# Minibinder variants against a Cytophagales hypoxanthine phosphoribosyltransferase

The target is hypoxanthine phosphoribosyltransferase from Cytophagales.

Target sequence: MESSTRLLIQDKYFVPYLSEQQMRQRVQELGKQIATDYADKKPLLLCILNGSFIFAADLVRSMDTVCQVSFLKYSSYIKDKSSNQAKDLLGIQGLNENLKDRHLIVVEDIVDTGTTMDKLLKELDSHKPASIEIATCLFKPSALKFNISPKYVAFSIPNHFVIGYGLDYDNYGRHLSGIYICDEDE

Starting binder: MTLEQFKRRYLPELERDAVKIVELRARRDGRPISDEEFQREAGEEIYRQYKVVYGVDDGDLAELEELLYRVGREAVEEVERRERERR

None of these binders has been made or assayed, so all structures and binding effects are computed predictions.

## Mutant 1: I33->V and V53->F

Predicted affinity rises over the starting binder. Both changes sit in loops, and position 33 has no lasting target contact with either residue. V53 rested against target Q22, while F53 lies on target Y17 and hydrogen bonds to Q22 through its backbone. Binder R28 also trades a hydrogen bond to target S149 for a salt bridge with target E133. The aromatic pairing may help, though it is not tested alone. This mutant becomes the reference.

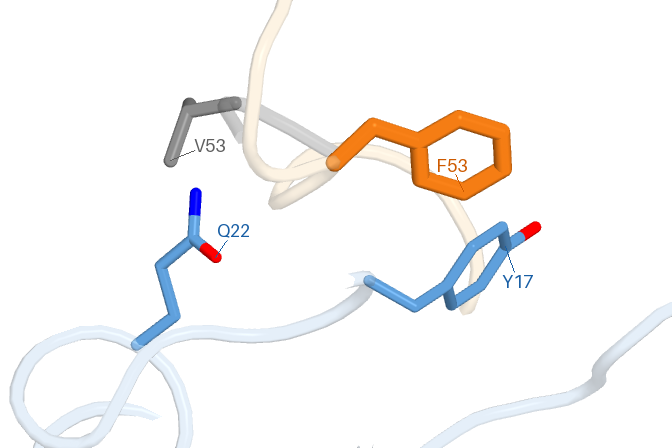
Binder V53->F beside target Y17 and Q22, with the old side chain gray, the new one orange and target residues blue. The close-ups each come from a single predicted structure, whose polar contacts are dashed; a bond that most other predictions lack is treated as absent in the text.

## Mutant 2: Q5->E, Q49->R and F53->V

This mutant is predicted to bind much worse than the reference. Position 5, in helix 1, stays clear of the target. In helix 2, Q49 lay along target V153, F155 and S156, and R49 loses both the F155 contact and the backbone-to-backbone hydrogen bond with S156. V53 also gives up target Y17. Either loss could contribute.

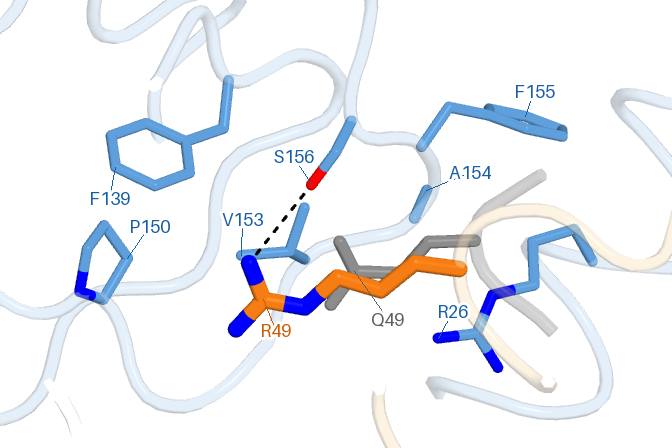
Binder Q49->R among target V153, F155 and S156.

## Mutant 3: L14->Y, R28->I and F53->H

The modelled interface deteriorates sharply. In helix 1, Y14 adds a hydrogen bond to target Y17, but H53 leaves that ring for target Q22. I28 settles against target N147, I148 and S149, yet its hydrocarbon side chain cannot reproduce arginine's salt bridge to E133 or hydrogen bond to the S149 backbone. The losses seem to outweigh the gains.

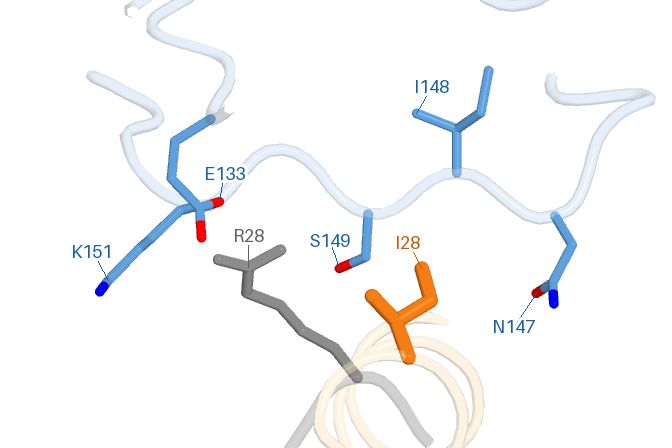
Binder R28->I near target E133, N147, I148, S149 and K151.

## Mutant 4: Q49->R, V52->G and F53->V

Together, these changes are predicted to be beneficial. In the loop, V52 leaned on target Q22 and F155, whereas G52 hydrogen bonds to Q22 through its backbone. V53 now nestles against target F155 and I157, with a backbone hydrogen bond to Y17. R49 keeps the backbone pairing with target S156 and reaches the backbone of P150.

Mutant 2 also had R49 and V53, but with V52 and E5. The contrast suggests that a small, flexible glycine lets the loop seat differently, although position 5 differs too. All three changes carry into the new reference.

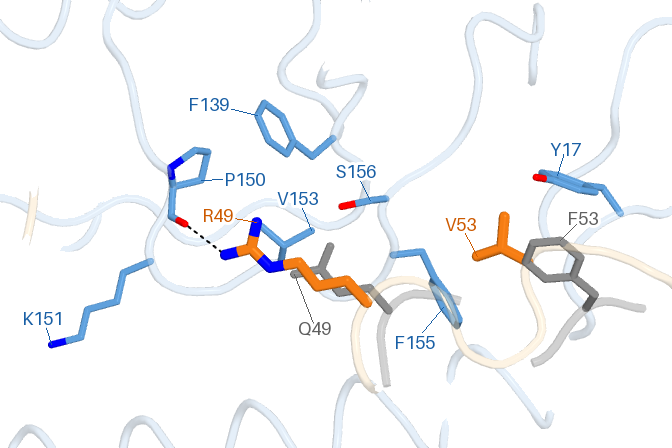
Binder Q49->R and F53->V near target Y17, P150, V153, F155 and S156.

## Mutant 5: K51->F and V53->I

Predicted affinity falls steeply, and the binder can no longer be placed reliably on the target. In the reference, loop residue K51 only grazes target F155, while V53 fits against F155 and I157. Extra hydrophobic bulk might disturb this loop, but there are no trustworthy new contacts to show it.

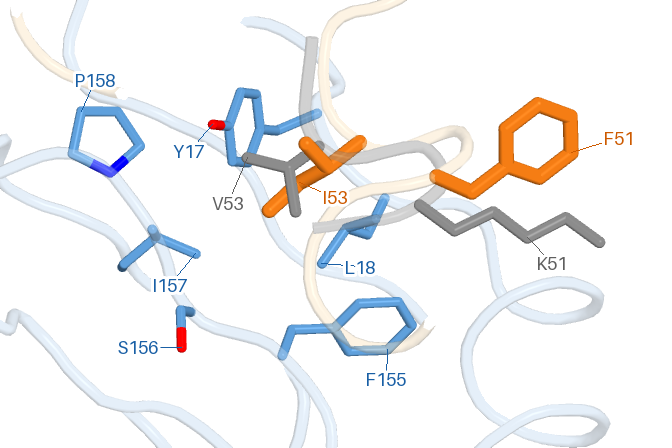
Binder K51->F and V53->I near target Y17, F155 and I157.

## Mutant 6: R48->W, R49->T and V53->L

By the score, this mutant is far inferior, and the binder shifts position. W48, in helix 2, lies against target Q22, Q25 and F155 but forfeits arginine's salt bridge to E29. T49 loses target P150 and V153, and L53 touches Y17 in place of F155 and I157. Binder E44 also ends up near the like-charged target E29. The new hydrophobic contacts apparently do not compensate.

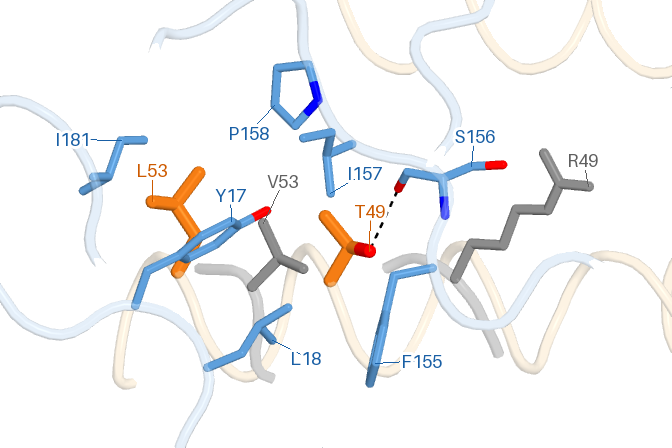
Binder R49->T and V53->L near target Y17, F155, S156 and I157, with the old binder overlaid on the new pose.

## Mutant 7: D17->E, L24->F and R28->E

These helix 1 changes are predicted to be strongly deleterious. E17 keeps target P141 but loses S142, and F24 trades target N147 for K151. R28 donated hydrogen bonds to target S149 and P150, which a carboxylate cannot do, and E28 puts negative charge near target E133. That charge reversal is a plausible cause, though binder I21 and R27 lose contacts as well.

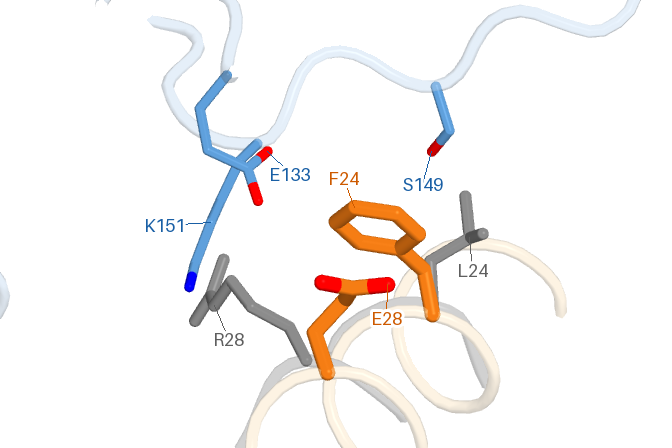
Binder L24->F and R28->E near target E133, S149 and K151, with the old binder overlaid on the new pose.

## Mutant 8: Y10->F, E13->Q and Y50->W

The prediction is for much worse binding. In helix 1, Y10 rested on target P158, whereas F10 only brushes H160, and position 13 remains marginal. W50, in helix 2, keeps tyrosine's contact with target S156 and adds a hydrogen bond to its backbone. Binder L24 and R28 each lose an interaction with target S149, but these modest differences do not fully explain the drop.

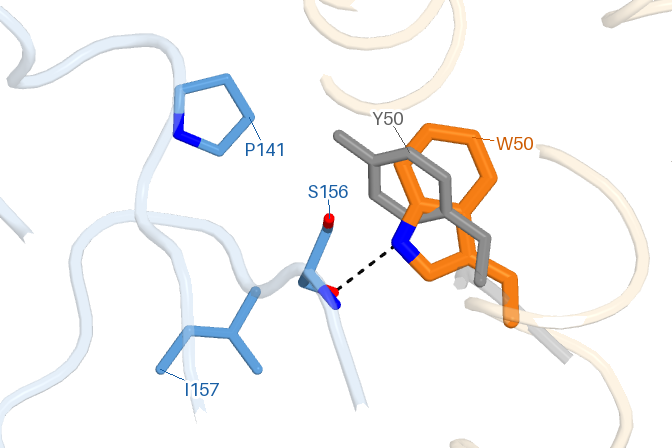
Binder Y50->W beside target P141, S156 and I157.

## Mutant 9: Y10->R and R28->Q

This pair is predicted to be roughly neutral, and the reference stays. R10 only skims target P158. Q28 loses target P150 and K151 but still hydrogen bonds to the S149 backbone. Unlike isoleucine or glutamate, glutamine retains a side-chain donor, which may be why it is tolerated. An aromatic at position 10 looks dispensable here.

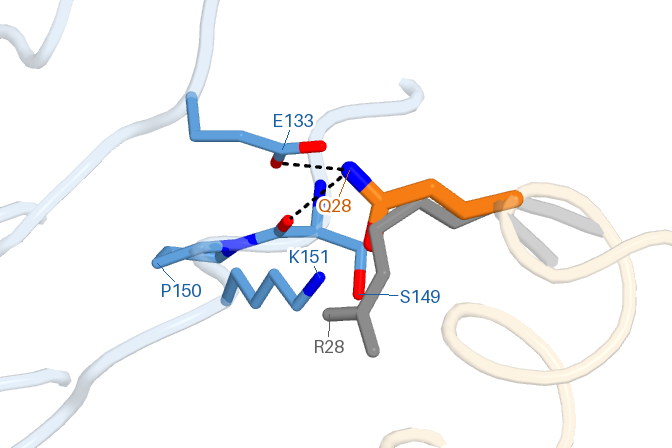
Binder R28->Q near target E133, S149, P150 and K151.

## Mutant 10: R27->N and Y54->R

The modelled interface deteriorates severely, leaving no dependable binding arrangement. In the reference, R27 in helix 1 lies against target N147 and hydrogen bonds to it, while loop residue Y54 rests on target P158. Asparagine may be too short, or arginine a poor partner for the proline ring, but the effects cannot be separated.

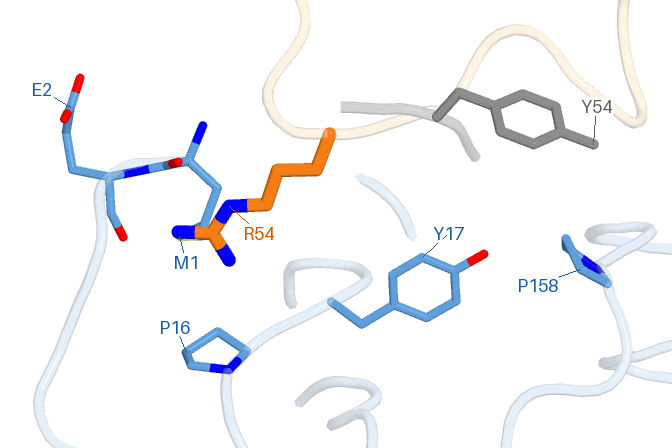
Binder Y54->R near target P16, Y17 and P158, with the mutant overlaid on the reference pose.

## Mutant 11: F6->M and R49->Q

Here the modelled interface improves. Position 6, in helix 1, makes no persistent target contact before or after. Q49 gives up the bond to target P150, keeps V153 and the backbone pairing with S156, and adds another hydrogen bond to S156. Binder Y10 also gains target H160. The shorter amide may suit this strand, although M6 could act indirectly. Both changes enter the reference.

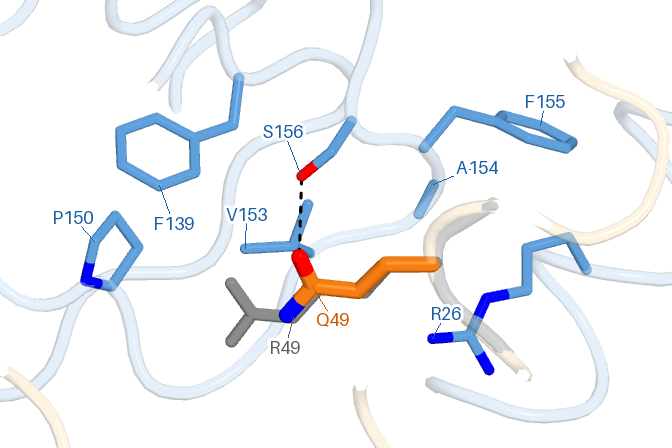
Binder R49->Q among target P150, V153, F155 and S156.

## Mutant 12: R48->N and Y50->F

Predicted affinity falls. The short, neutral N48 loses the salt bridge to target E29 and only brushes R26 and A154, while F50 still rests on target S156. Binder K51 takes over the pairing with E29, so lost charge is not a complete explanation. Binder V53 also loses target I157, and binder K20 loses its bond to the target P141 backbone.

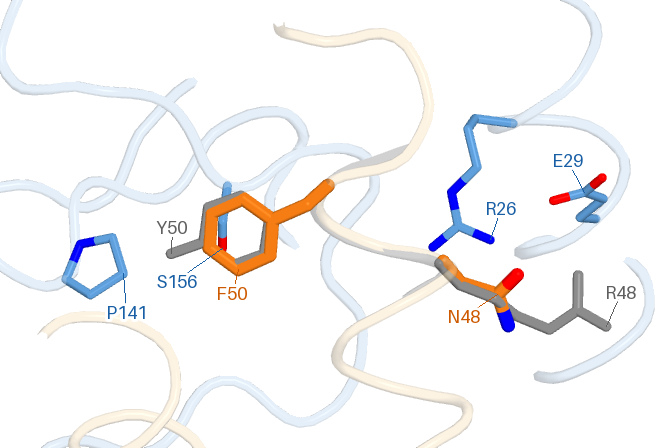
Binder R48->N and Y50->F near target R26, E29, P141 and S156.

## Mutant 13: K20->R and G52->Y

The mutant is inferior by the score. In helix 1, K20 hydrogen bonded to the backbone of target P141, but R20 makes only glancing contacts nearby. Y52 spreads across target Q22, Q25, R26 and F155 and hydrogen bonds to Q25, while losing glycine's backbone bond to Q22. Those lost bonds may matter more than the added surface.

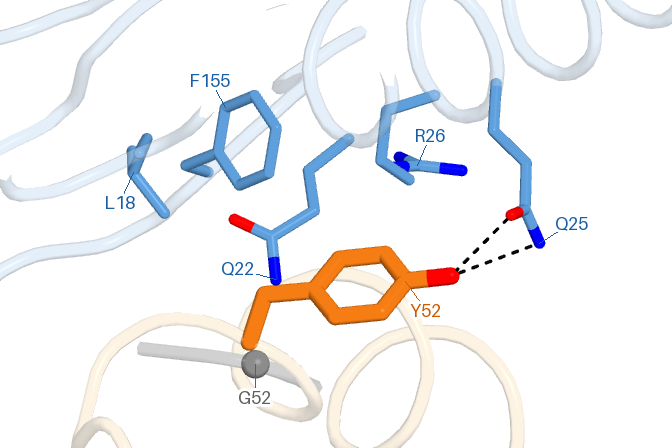
Binder G52->Y among target Q22, Q25, R26 and F155.

## Mutant 14: R27->Q and Y50->Q

Binding is predicted to be far worse. Q27 loses the hydrogen bond to target N147 and hardly reaches it, and Q50 has little of the ring's contact with target S156. Binder D17, K20 and L24 lose contacts too. Glutamine seems to supply neither arginine's reach nor tyrosine's flat surface.

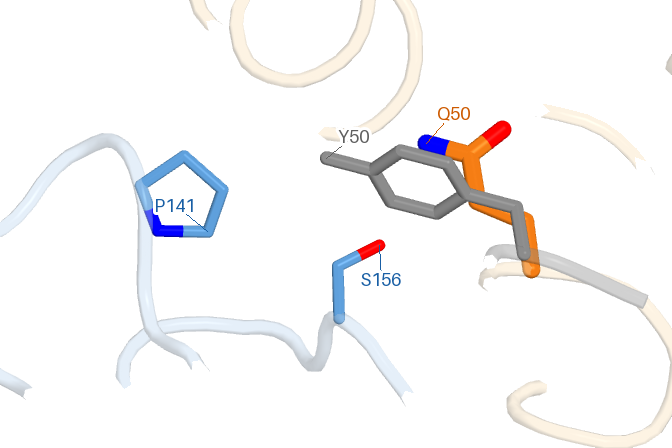
Binder Y50->Q beside target P141 and S156.

## Mutant 15: E45->D and Y54->W

These conservative changes are predicted to be deleterious. Position 45, in helix 2, has no stable target contact with either acid, and both rings at 54 only graze target P158. Binder V53 loses target I157, but the contacts otherwise offer little explanation.

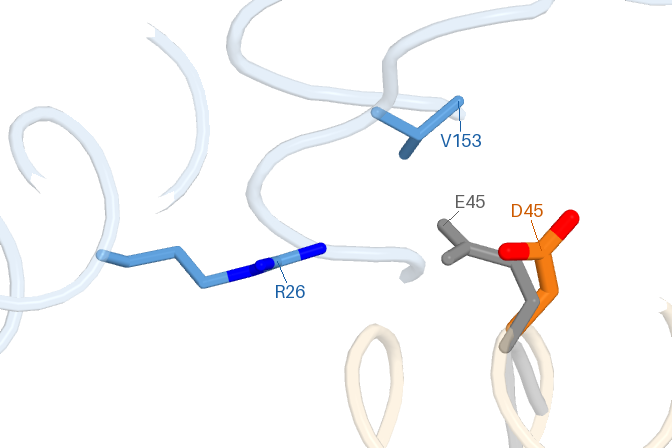
Binder E45->D near target R26 and V153.

## Mutant 16: E36->P, Q49->R and V53->P

Predicted affinity drops substantially. R49 regains target P150 but loses glutamine's extra hydrogen bond to S156. P53 preserves valine's contacts with target Y17, F155 and I157, and P36, in helix 2, stays away from the target. The contacts hardly account for so large a fall. Proline's restricted backbone might strain the helix or loop.

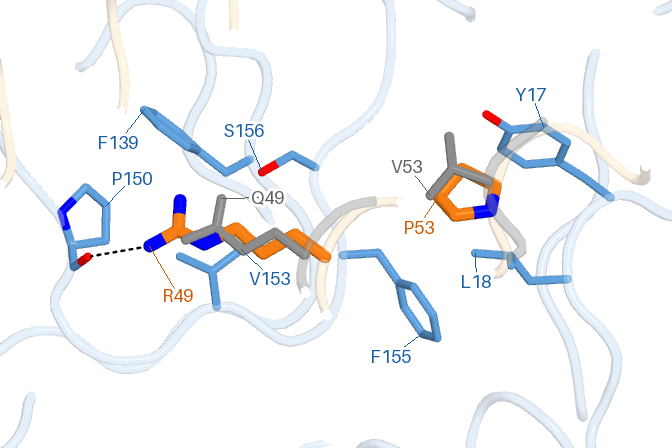
Binder Q49->R and V53->P near target Y17, P150, V153, F155 and S156.

## Mutant 17: R27->D and V53->G

The modelled interface deteriorates. The short D27 loses the hydrogen bond to target N147. G53 has no side chain to set against target F155 and I157, and it loses the backbone bond to Y17. Two separate anchors loosen together, so either could be responsible.

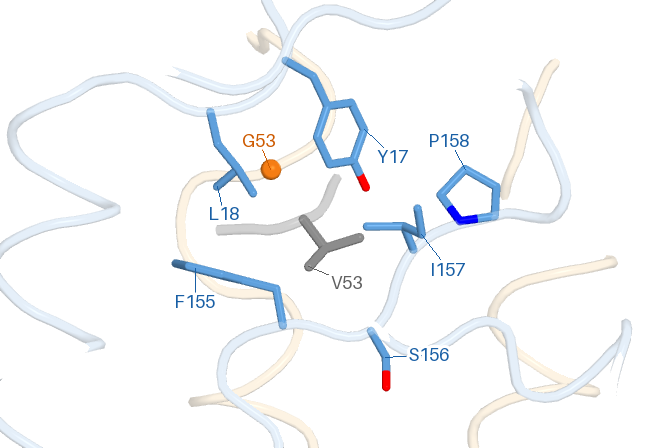
Binder V53->G near target Y17, L18, F155 and I157.

## Mutant 18: I21->V and K51->L

This mutant is predicted to bind worse. V21, in helix 1, still touches target P141, and L51, like lysine, only skims target F155. Elsewhere, binder E13 loses its hydrogen bond to target S142 and binder L24 slips from target N147. A smaller residue at 21 might let the helix settle differently, but the local contacts do not show a cause.

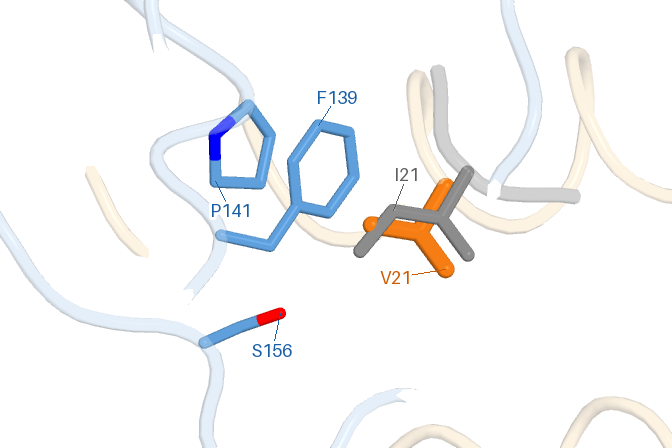
Binder I21->V beside target F139, P141 and S156.

## What the predictions favor

Mutant 11 is the best design overall and is predicted to bind far better than the start. It carries F6->M, I33->V and V52->G, with positions 49 and 53 back at their original residues.

Final binder: MTLEQMKRRYLPELERDAVKIVELRARRDGRPVSDEEFQREAGEEIYRQYKGVYGVDDGDLAELEELLYRVGREAVEEVERRERERR

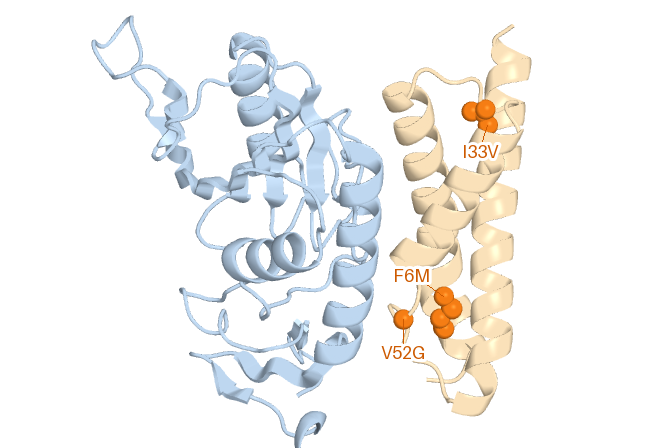
The final complex, with the target pale blue, the binder pale orange and side chains that differ from the start as orange spheres.

Every mutant combines changes, so preferences at individual positions are inferences.

Along binder helix 1, the predictions favor polar E13, D17 and K20 with hydrophobic I21 around target P141 and S142. L24 lies against target N147 and S149, and the long R27 hydrogen bonds to N147. Position 28 appears to need a donor for the target S149 backbone, either arginine or glutamine. Y10 touches target P158 and H160 but seems replaceable.

In helix 2, they favor a positive R48 opposite target E29, Q49 hydrogen bonding to target S156, and Y50 resting on that same serine. In the following loop, they favor a compact G52 and V53, whose backbones bond to target Q22 and Y17 while the valine fits against F155 and I157.

The changes to avoid, on this evidence, are shorter residues at 27, acidic or purely hydrophobic ones at 28, hydrophobic replacements for K51, and new prolines in helix 2 or the loop. Added bulk in the G52 and V53 arrangement also appears only in inferior mutants, even when it creates new contacts.